Client: A tyrosine on one helix of my target sits ringed by nanobody side chains. The target is YcgR, a c-di-GMP-binding flagellar brake protein from Thermoclostridium caenicola.

Its sequence is: MLKTKLTLGTKLELELYDANGNKMVPTLISQFEAVLPDDSMEILSPLLEGRIFPVRRGTRMVVIYQKDGEVYKFASEAIERKLEGNIHYLRIRPLTEEEKIQRRYFFRFSCVRDVEYRLFADGDTQEEERGVFRKGVTKDISGGGICFWADVKPEIGWQVEGILRLNRDIPFIGRVVRVIDIREGGRYNYEIGVEYTDITNMNRERVISFIYEEQRKLLKRGWTK

The starting nanobody is: QVQLQESGGGLEQPGGSLRLSCATSGVSSNLFAIGWYRQAPGKQRELVATFINGLFPLYADFVEGRFTISRDNAKNTVYLQMNGLRPEDTAVYYCHALLLNRATNTLQDYWGQGTQVTVSS

Computed backbone of the complex, before any changes:
Amino acid sequence: MLKTKLTLGTKLELELYDANGNKMVPTLISQFEAVLPDDSMEILSPLLEGRIFPVRRGTRMVVIYQKDGEVYKFASEAIERKLEGNIHYLRIRPLTEEEKIQRRYFFRFSCVRDVEYRLFADGDTQEEERGVFRKGVTKDISGGGICFWADVKPEIGWQVEGILRLNRDIPFIGRVVRVIDIREGGRYNYEIGVEYTDITNMNRERVISFIYEEQRKLLKRGWTK
Amino acid sequence: QVQLQESGGGLEQPGGSLRLSCATSGVSSNLFAIGWYRQAPGKQRELVATFINGLFPLYADFVEGRFTISRDNAKNTVYLQMNGLRPEDTAVYYCHALLLNRATNTLQDYWGQGTQVTVSS
């Protein structure tokens, strides 16, 4: 399955998820060791703060690695742990082919949801420089970004730290790519387009899954009528 | 053009296994979701499992860990491994793709012809 992209010793980053799809711990570090005859993979047991993190059988994870300047990811599931000598190993089963991380076009779903946000100029990285969170509402959402209405005007290129309130809270960092003045009066004066720059793979999937489920609900209502 | 062709259906005993395959073409560049639905006699078509533009599959609650969806992008094929089959799994199983039209920002459904799965009581 992942035959040509991984070599012995390749550094792996692991994002582990619980049964509810929540990220369990900070991203862990591991190392690729082998592809086994049944096409499962052997990796070093991941470390958390210098100690073996015990990954339970059935734990779902996203494996991320770099090769030749490109970043790749694939989904997997933990099968078993083993100890050989003093080395702890984890066997995993790939669930998908590897996918190169690249810019994608995302379906934009019109919906009105609460978003909390704060805006700051590019380069203002210290907490005191970021201001306070404010409330806005979305115009649309996607796996690549959001568009929301706000009462504060940023400049294009500013950063947004936000929490998108769906069926669960989705934290993100993004960059302002569009600002439109709304001239028709109302609660909000500005329409702000934002492209995500930091959102976990799992949270991106949660946004996309939410869109899928809501779109399917709309389709079923039209279908029955 | 988009084509979805299922295979692997058949008759099984309770507790048995089947592996469904869906050969796909014309879906690679704008795929929003791909997976499996089923329709039992007298019932509405319902989700079984799907990959939603990402790495983790979504499963219906009734699957209860018995089915596993997977993809082989080199063969343009999506699989549904069905274990622990029960008589209530009897249905026509459809491959389903949901594609994004980027120019119009719309999603379009595509369905295969279906493959019958029958689990005898």

How do they meet?

Consultant: That is the target's Tyr212, numbering each chain sequentially rather than by an antibody convention. Binder Phe32, Ala33, Thr50, Ile52, Leu58 and Leu98 surround it, and framework Tyr37 hydrogen-bonds to it. CDR3 also lies along the target loop around Phe107. The structures, like every verdict on whether a substitution strengthens, weakens or maintains binding, are computed rather than measured. Each candidate is made from, and compared with, the best design so far, called the template.

Client: What does N53D/L107E do?

Consultant: Binder Asn53 hydrogen-bonds to target Arg104 and rests on Ile208, while binder Leu107 lies against target Phe107 and Gln215. Predicted affinity is much lower, and no reliable pose emerges. Burying carboxylates beside nonpolar side chains is probably costly, though either substitution could be responsible.

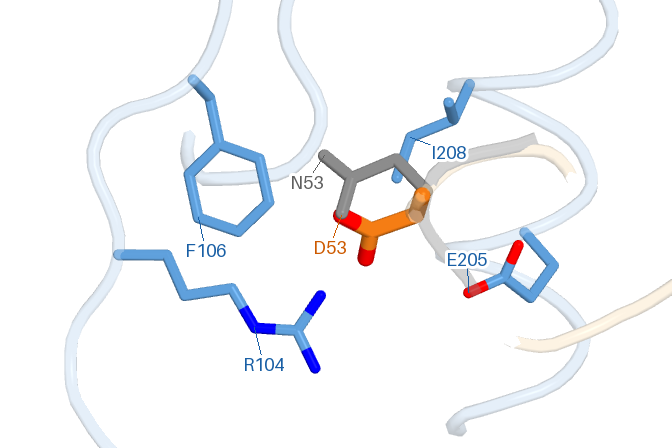
N53D laid onto the template's pose near target Arg104 and Ile208, with the old side chain gray, the new one orange and target residues blue. Each close-up shows one of several predicted models, with close polar atoms joined by dashes; the text goes by what most predictions agree on, which may be fewer bonds.

Client: And I52F/P57I?

Consultant: Binder Ile52 contacts target Ile208, Ser209 and Tyr212; binder Pro57 only grazes target Arg60. The pair is computed to be unfavorable. The binder shifts, Phe52 keeps Ile208 and Ser209 but loses Tyr212, and Ile57 finds no lasting partner. The larger ring may fit poorly beside the tyrosine.

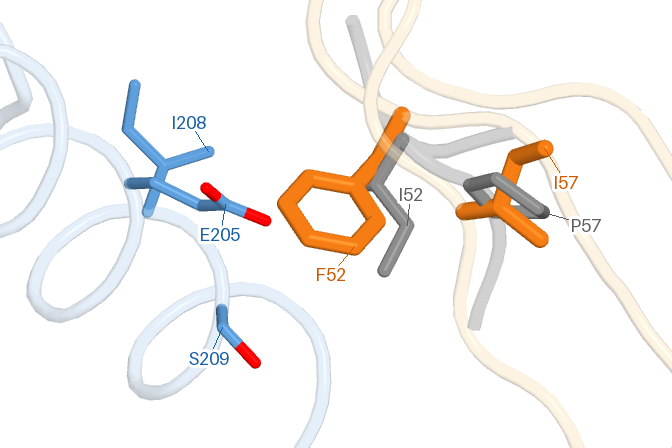
I52F/P57I near target Glu205, Ile208 and Ser209, with the old binder laid onto the new pose.

Client: What about L100Y/R102E, in CDR3?

Consultant: Binder Leu100 sits against target Phe106 and Phe107, and binder Arg102 against target Tyr105. Predicted affinity is higher, so this candidate becomes the template. Tyr100 keeps both phenylalanines, adds target Arg103 and Arg104, and hydrogen-bonds to the Phe106 backbone. Glu102 just brushes Arg103. The added hydroxyl may help, as may removing a positive charge near this arginine-rich stretch.

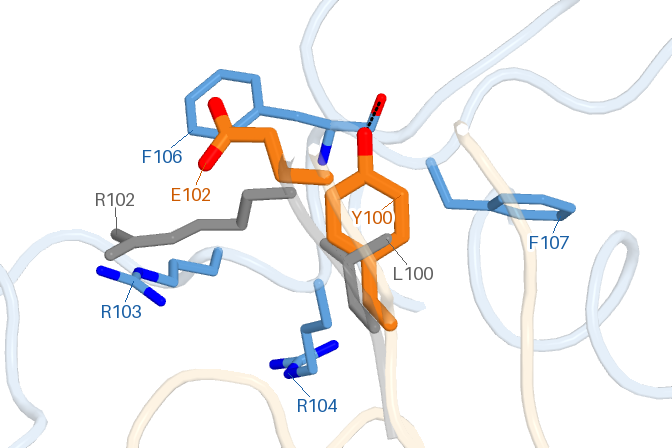
L100Y/R102E near target Arg103, Arg104, Phe106 and Phe107, with the old binder laid onto the new pose.

Client: How does F56S/Y100G fare?

Consultant: Binder Phe56 leans on target Met202, and Tyr100 has the loop contacts just described. This is computed to be favorable, and both substitutions join Glu102 in the template. Ser56 has no steady contact and Gly100 only skims target Phe107, but the binder settles differently. Its Leu55 gains target Ile208 and Ser209 as its Ile52 loses them, its Leu47 gains target Arg216, and its Asn105 leaves Phe107. Shedding bulk may allow a better overall fit, although neither substitution can be credited alone.

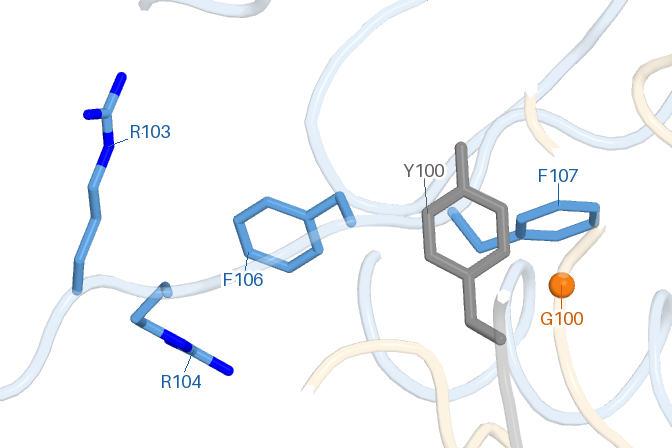
Y100G beside target Arg103, Arg104, Phe106 and Phe107.

Client: What happens with G100D/D109L?

Consultant: Binder Gly100 is close to target Phe107, and binder Asp109 now hydrogen-bonds to target Gln215 and touches Leu219. The candidate is computed to be strongly unfavorable, with no dependable pose. Leucine cannot make that side-chain hydrogen bond, and aspartate may be poorly accommodated by the aromatic ring.

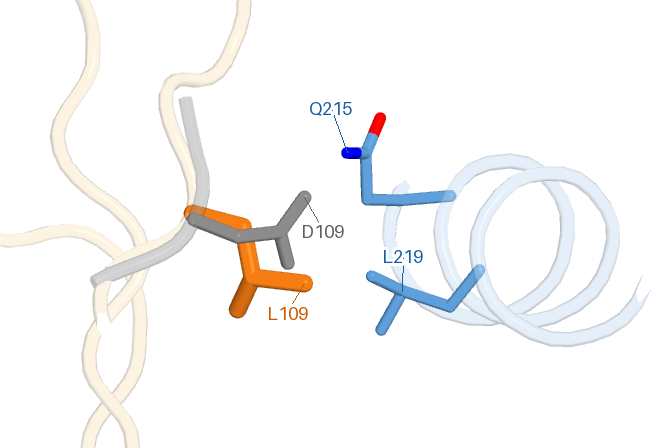
D109L laid onto the template's pose near target Gln215 and Leu219.

Client: And I52Y/N53W, in CDR2?

Consultant: Binder Ile52 rests on target Tyr212, while binder Asn53 now only brushes target Tyr105 and Ile208. Predicted affinity is far lower. There is no trustworthy pose to inspect, but two large rings plausibly crowd the space between the target's helix and loop.

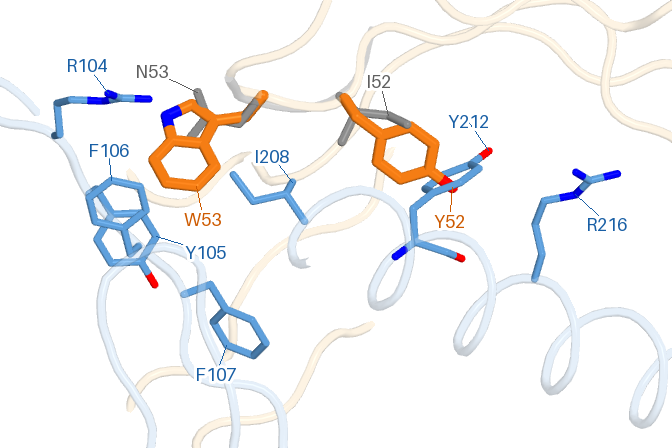
I52Y/N53W laid onto the template's pose near target Tyr105, Ile208 and Tyr212.

Client: How about E102F/D109H?

Consultant: In the template, binder Glu102 hydrogen-bonds to target Tyr105, and binder Asp109 meets target Gln215 and Leu219. Here predicted affinity is lower. Phe102 trades the hydrogen bond for packing against target Thr10, Lys11, Tyr105 and Phe107; His109 keeps both partners, including the Gln215 hydrogen bond. Losing the Tyr105 bond, or negative charge near an arginine-rich site, may outweigh the added contact.

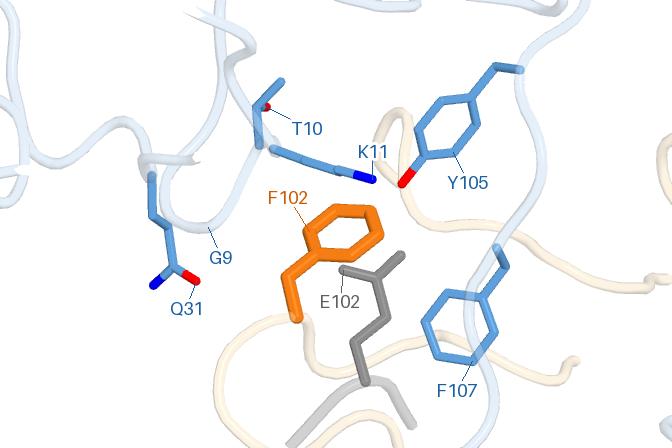
E102F among target Thr10, Lys11, Tyr105 and Phe107.

Client: What does T50Y/G100I give?

Consultant: Binder Thr50 adjoins target Tyr212, and binder Gly100 hardly reaches target Phe107. The pair is computed to be very unfavorable. Tyr50 still meets Tyr212, and Ile100 contacts target Arg103 and Phe107, but the pose moves. Despite gains at target Arg104, binder Glu102 loses its Tyr105 bond and binder Leu55 loses Ser209. The extra bulk probably displaces the binder.

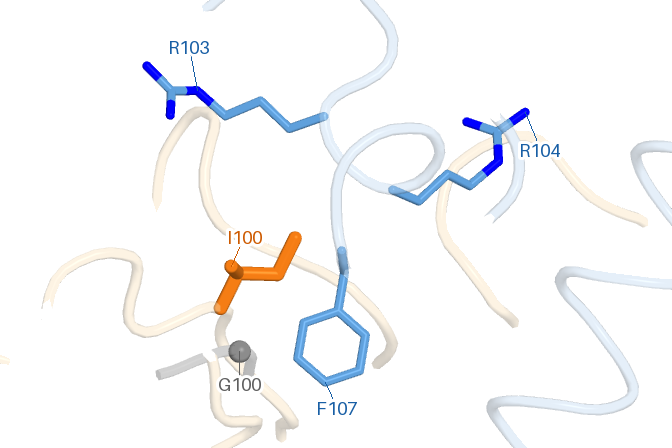
G100I beside target Arg103, Arg104 and Phe107.

Client: And N53L/T106G?

Consultant: Both binder residues make only glancing contact, Asn53 with target Tyr105 and Ile208, and Thr106 with target Phe107. Predicted affinity comes out much lower. The Leu53 backbone hydrogen-bonds to target Arg104, Gly106 grazes target Arg108, and binder Asn105 gains a backbone bond there. However, binder Leu55 loses Ile208 and Ser209, and Glu102 its Tyr105 bond. Peripheral residues may matter by shaping the loops that position their neighbors.

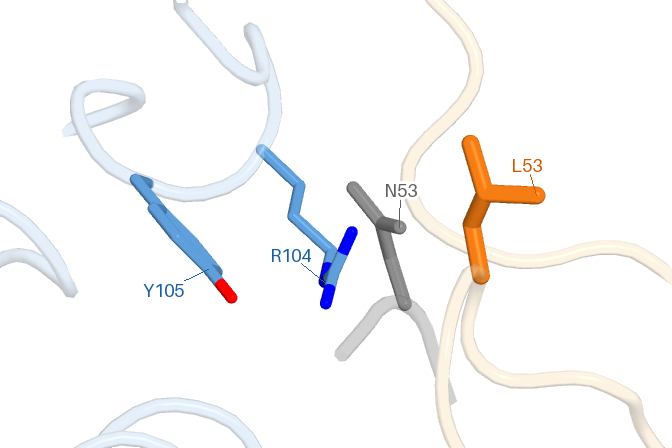
N53L beside target Arg104 and Tyr105.

Client: What about G100L/T106E?

Consultant: Binder Gly100 and Thr106 both lightly touch target Phe107. This candidate is computed to be strongly unfavorable. The restored Leu100 regains target Phe106 and Phe107, while Glu106 has no stable partner. In the shifted pose, binder Phe32, Leu55 and Leu98 lose target Ile211, Ser209 and Gln215, respectively. Gripping the loop seems to come at the helix's expense.

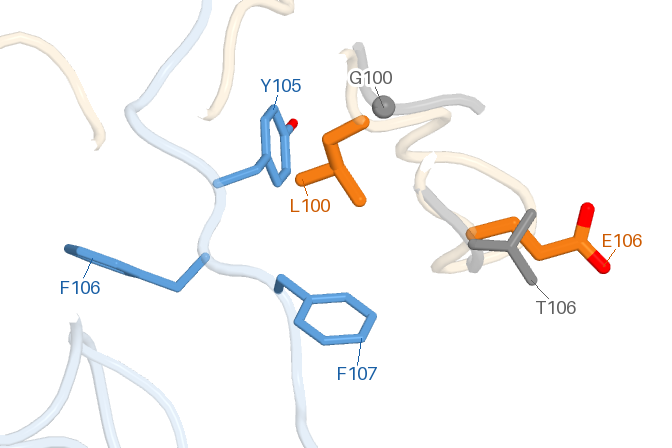
G100L/T106E near target Tyr105, Phe106 and Phe107, with the old binder laid onto the new pose.

Client: How does S29R/L55N do?

Consultant: Binder Ser29 skims target Tyr105, while binder Leu55 covers target Glu205, Ile208 and Ser209. Far lower affinity is predicted. Asn55 merely brushes target Arg104 and Glu205. The binder moves, with Arg29 hydrogen-bonding to target Gln66 and touching Val71, and nearby CDR1 residues bonding to target Glu70 and Gln102. These bonds apparently cannot replace the lost packing on the helix.

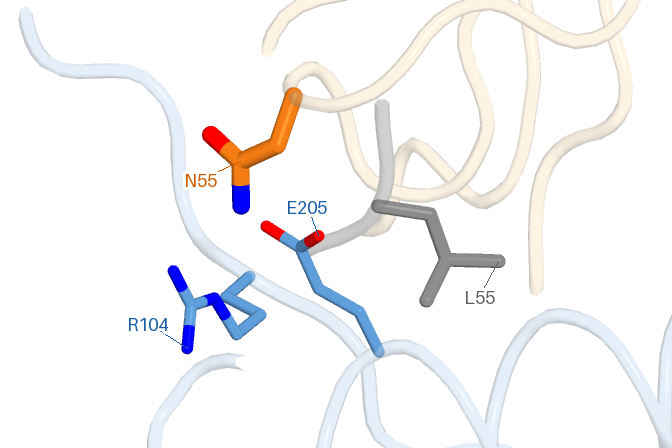
L55N near target Arg104 and Glu205, with the old binder laid onto the new pose.

Client: And F32Y/D109L?

Consultant: Binder Phe32 nestles among target Ile208, Ile211 and Tyr212, and binder Asp109 engages target Gln215 and Leu219. Predicted affinity is much lower, and the pose is uncertain. A hydroxyl may be unwelcome in that nonpolar patch, but D109L also appears in an earlier unfavorable candidate and could account for the loss itself.

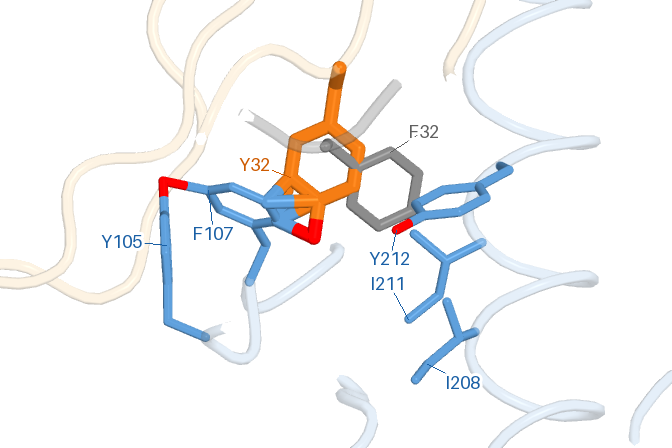
F32Y among target Phe107, Ile208, Ile211 and Tyr212.

Client: What comes of F32S/L98A?

Consultant: Binder Phe32 occupies that same patch, and binder Leu98 contacts target Tyr212 and Gln215. The combination is computed to be highly unfavorable, without a convincing pose. Shrinking both side chains probably removes much of the hydrophobic wall around the tyrosine.

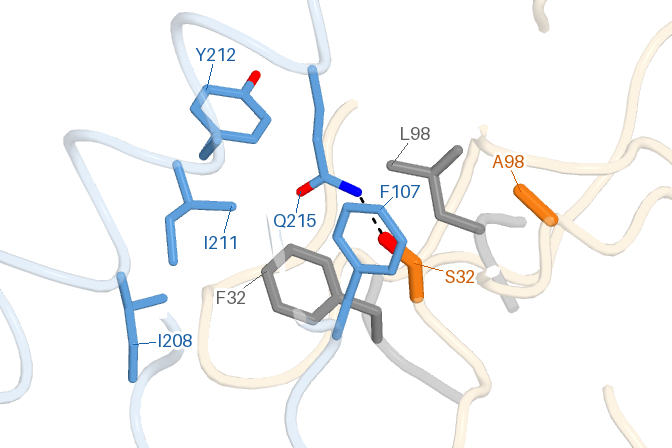
F32S/L98A near target Ile208, Ile211, Tyr212 and Gln215.

Client: What about A33G/L58R?

Consultant: Binder Ala33 and Leu58 both lie against target Tyr212. The candidate's predicted affinity is far lower. Gly33 makes no steady contact, and Arg58 forms a salt bridge with target Glu213. The pose changes, taking binder Leu47 off target Arg216 and binder Leu55 off target Ile208 and Ser209. A charge pair seems poor compensation for that packing.

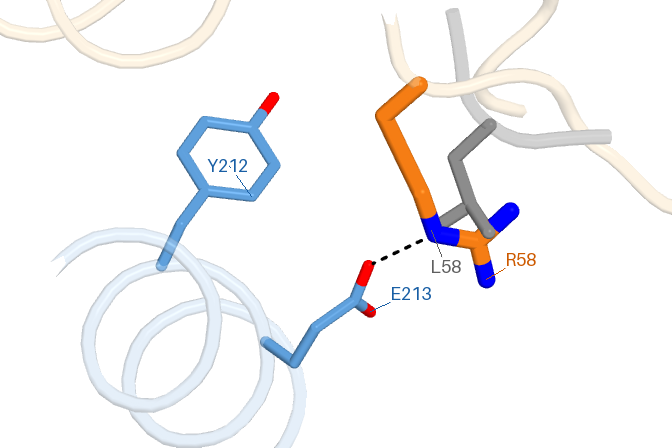
L58R beside target Tyr212 and Glu213.

Client: And S29D/F32I?

Consultant: Binder Ser29 scarcely meets target Tyr105, whereas binder Phe32 presses on target Ile208, Ile211 and Tyr212. This is computed to be very unfavorable, and no pose is reliable. Branched isoleucine may not reproduce the flat ring's fit, though the new charge at position 29 could also contribute.

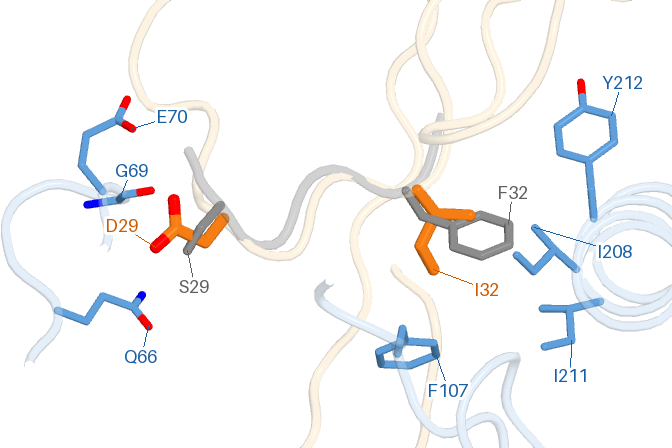
S29D/F32I laid onto the template's pose near target Gln66, Glu70, Ile208, Ile211 and Tyr212.

Client: How does S29I/H96W fare?

Consultant: Binder Ser29 and His96 only graze target Tyr105 and Leu219, respectively. Much lower affinity is predicted. Ile29 reaches target Gln66, Gly69 and Val71, while Trp96 just brushes target Tyr212 and Arg216. As the binder moves, its Ala33 and Tyr37 lose their packing and hydrogen bond with Tyr212, and its Leu47 leaves Arg216. Tryptophan may wedge the interface open, or Ile29 may favor the displaced position.

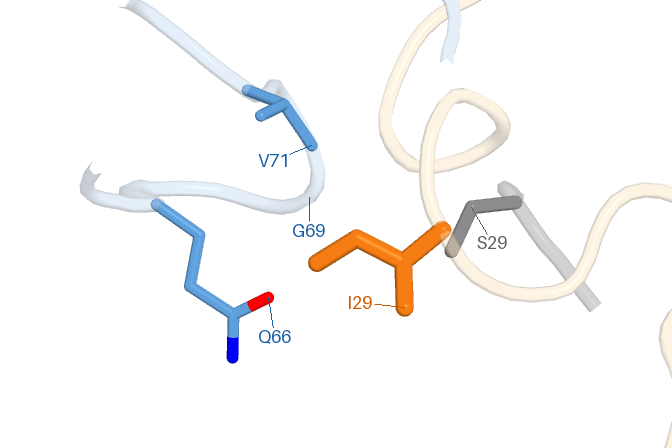
S29I beside target Gln66, Gly69 and Val71.

Client: Which design comes out best?

Consultant: The template carrying F56S/L100G/R102E relative to the start, whose predicted affinity is much higher than the original's and whose interface is modelled with confidence.

Its sequence is: QVQLQESGGGLEQPGGSLRLSCATSGVSSNLFAIGWYRQAPGKQRELVATFINGLSPLYADFVEGRFTISRDNAKNTVYLQMNGLRPEDTAVYYCHALLGNEATNTLQDYWGQGTQVTVSS

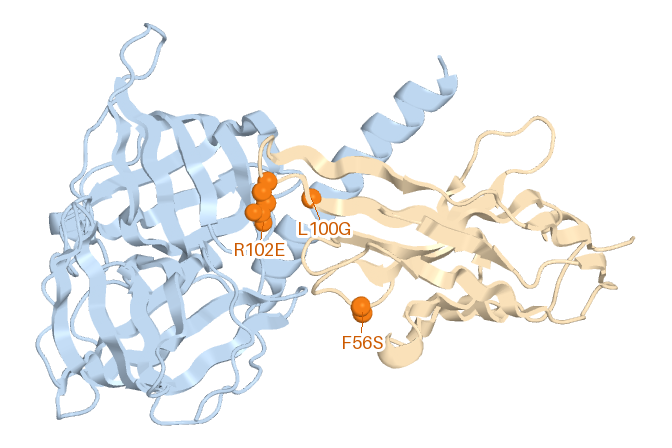
The whole final complex, with the target pale blue, the binder pale orange and side chains that differ from the start as orange spheres.

Client: So what does this target want from a binder?

Consultant: The predictions favor a close, largely nonpolar enclosure for target Tyr212: aromatic Phe32, small Ala33 and Thr50, and aliphatic Ile52, Leu58 and Leu98 on the binder, with Tyr37 supplying a hydrogen bond. Along the target's helical surface, binder Leu55 covers Ile208 and Ser209, while framework Leu47 meets Arg216, Trp111 meets Leu219, and Tyr37, Arg45 and Trp111 meet Trp223.

In CDR3, they favor Glu102 and Asp109 hydrogen-bonding to target Tyr105 and Gln215, Asn105 pairing backbones with target Ser110, and hydrophobic Leu107 against target Phe107 and Phe109. Small residues at binder positions 56 and 100 are favored together.

Because the substitutions come in pairs, individual preferences remain inferences. Still, the predictions argue against bulky rings at binder positions 50, 52, 53 and 96, against making the contacting leucines polar or charged, and against gaining peripheral contacts at the cost of packing on the Tyr212 helix.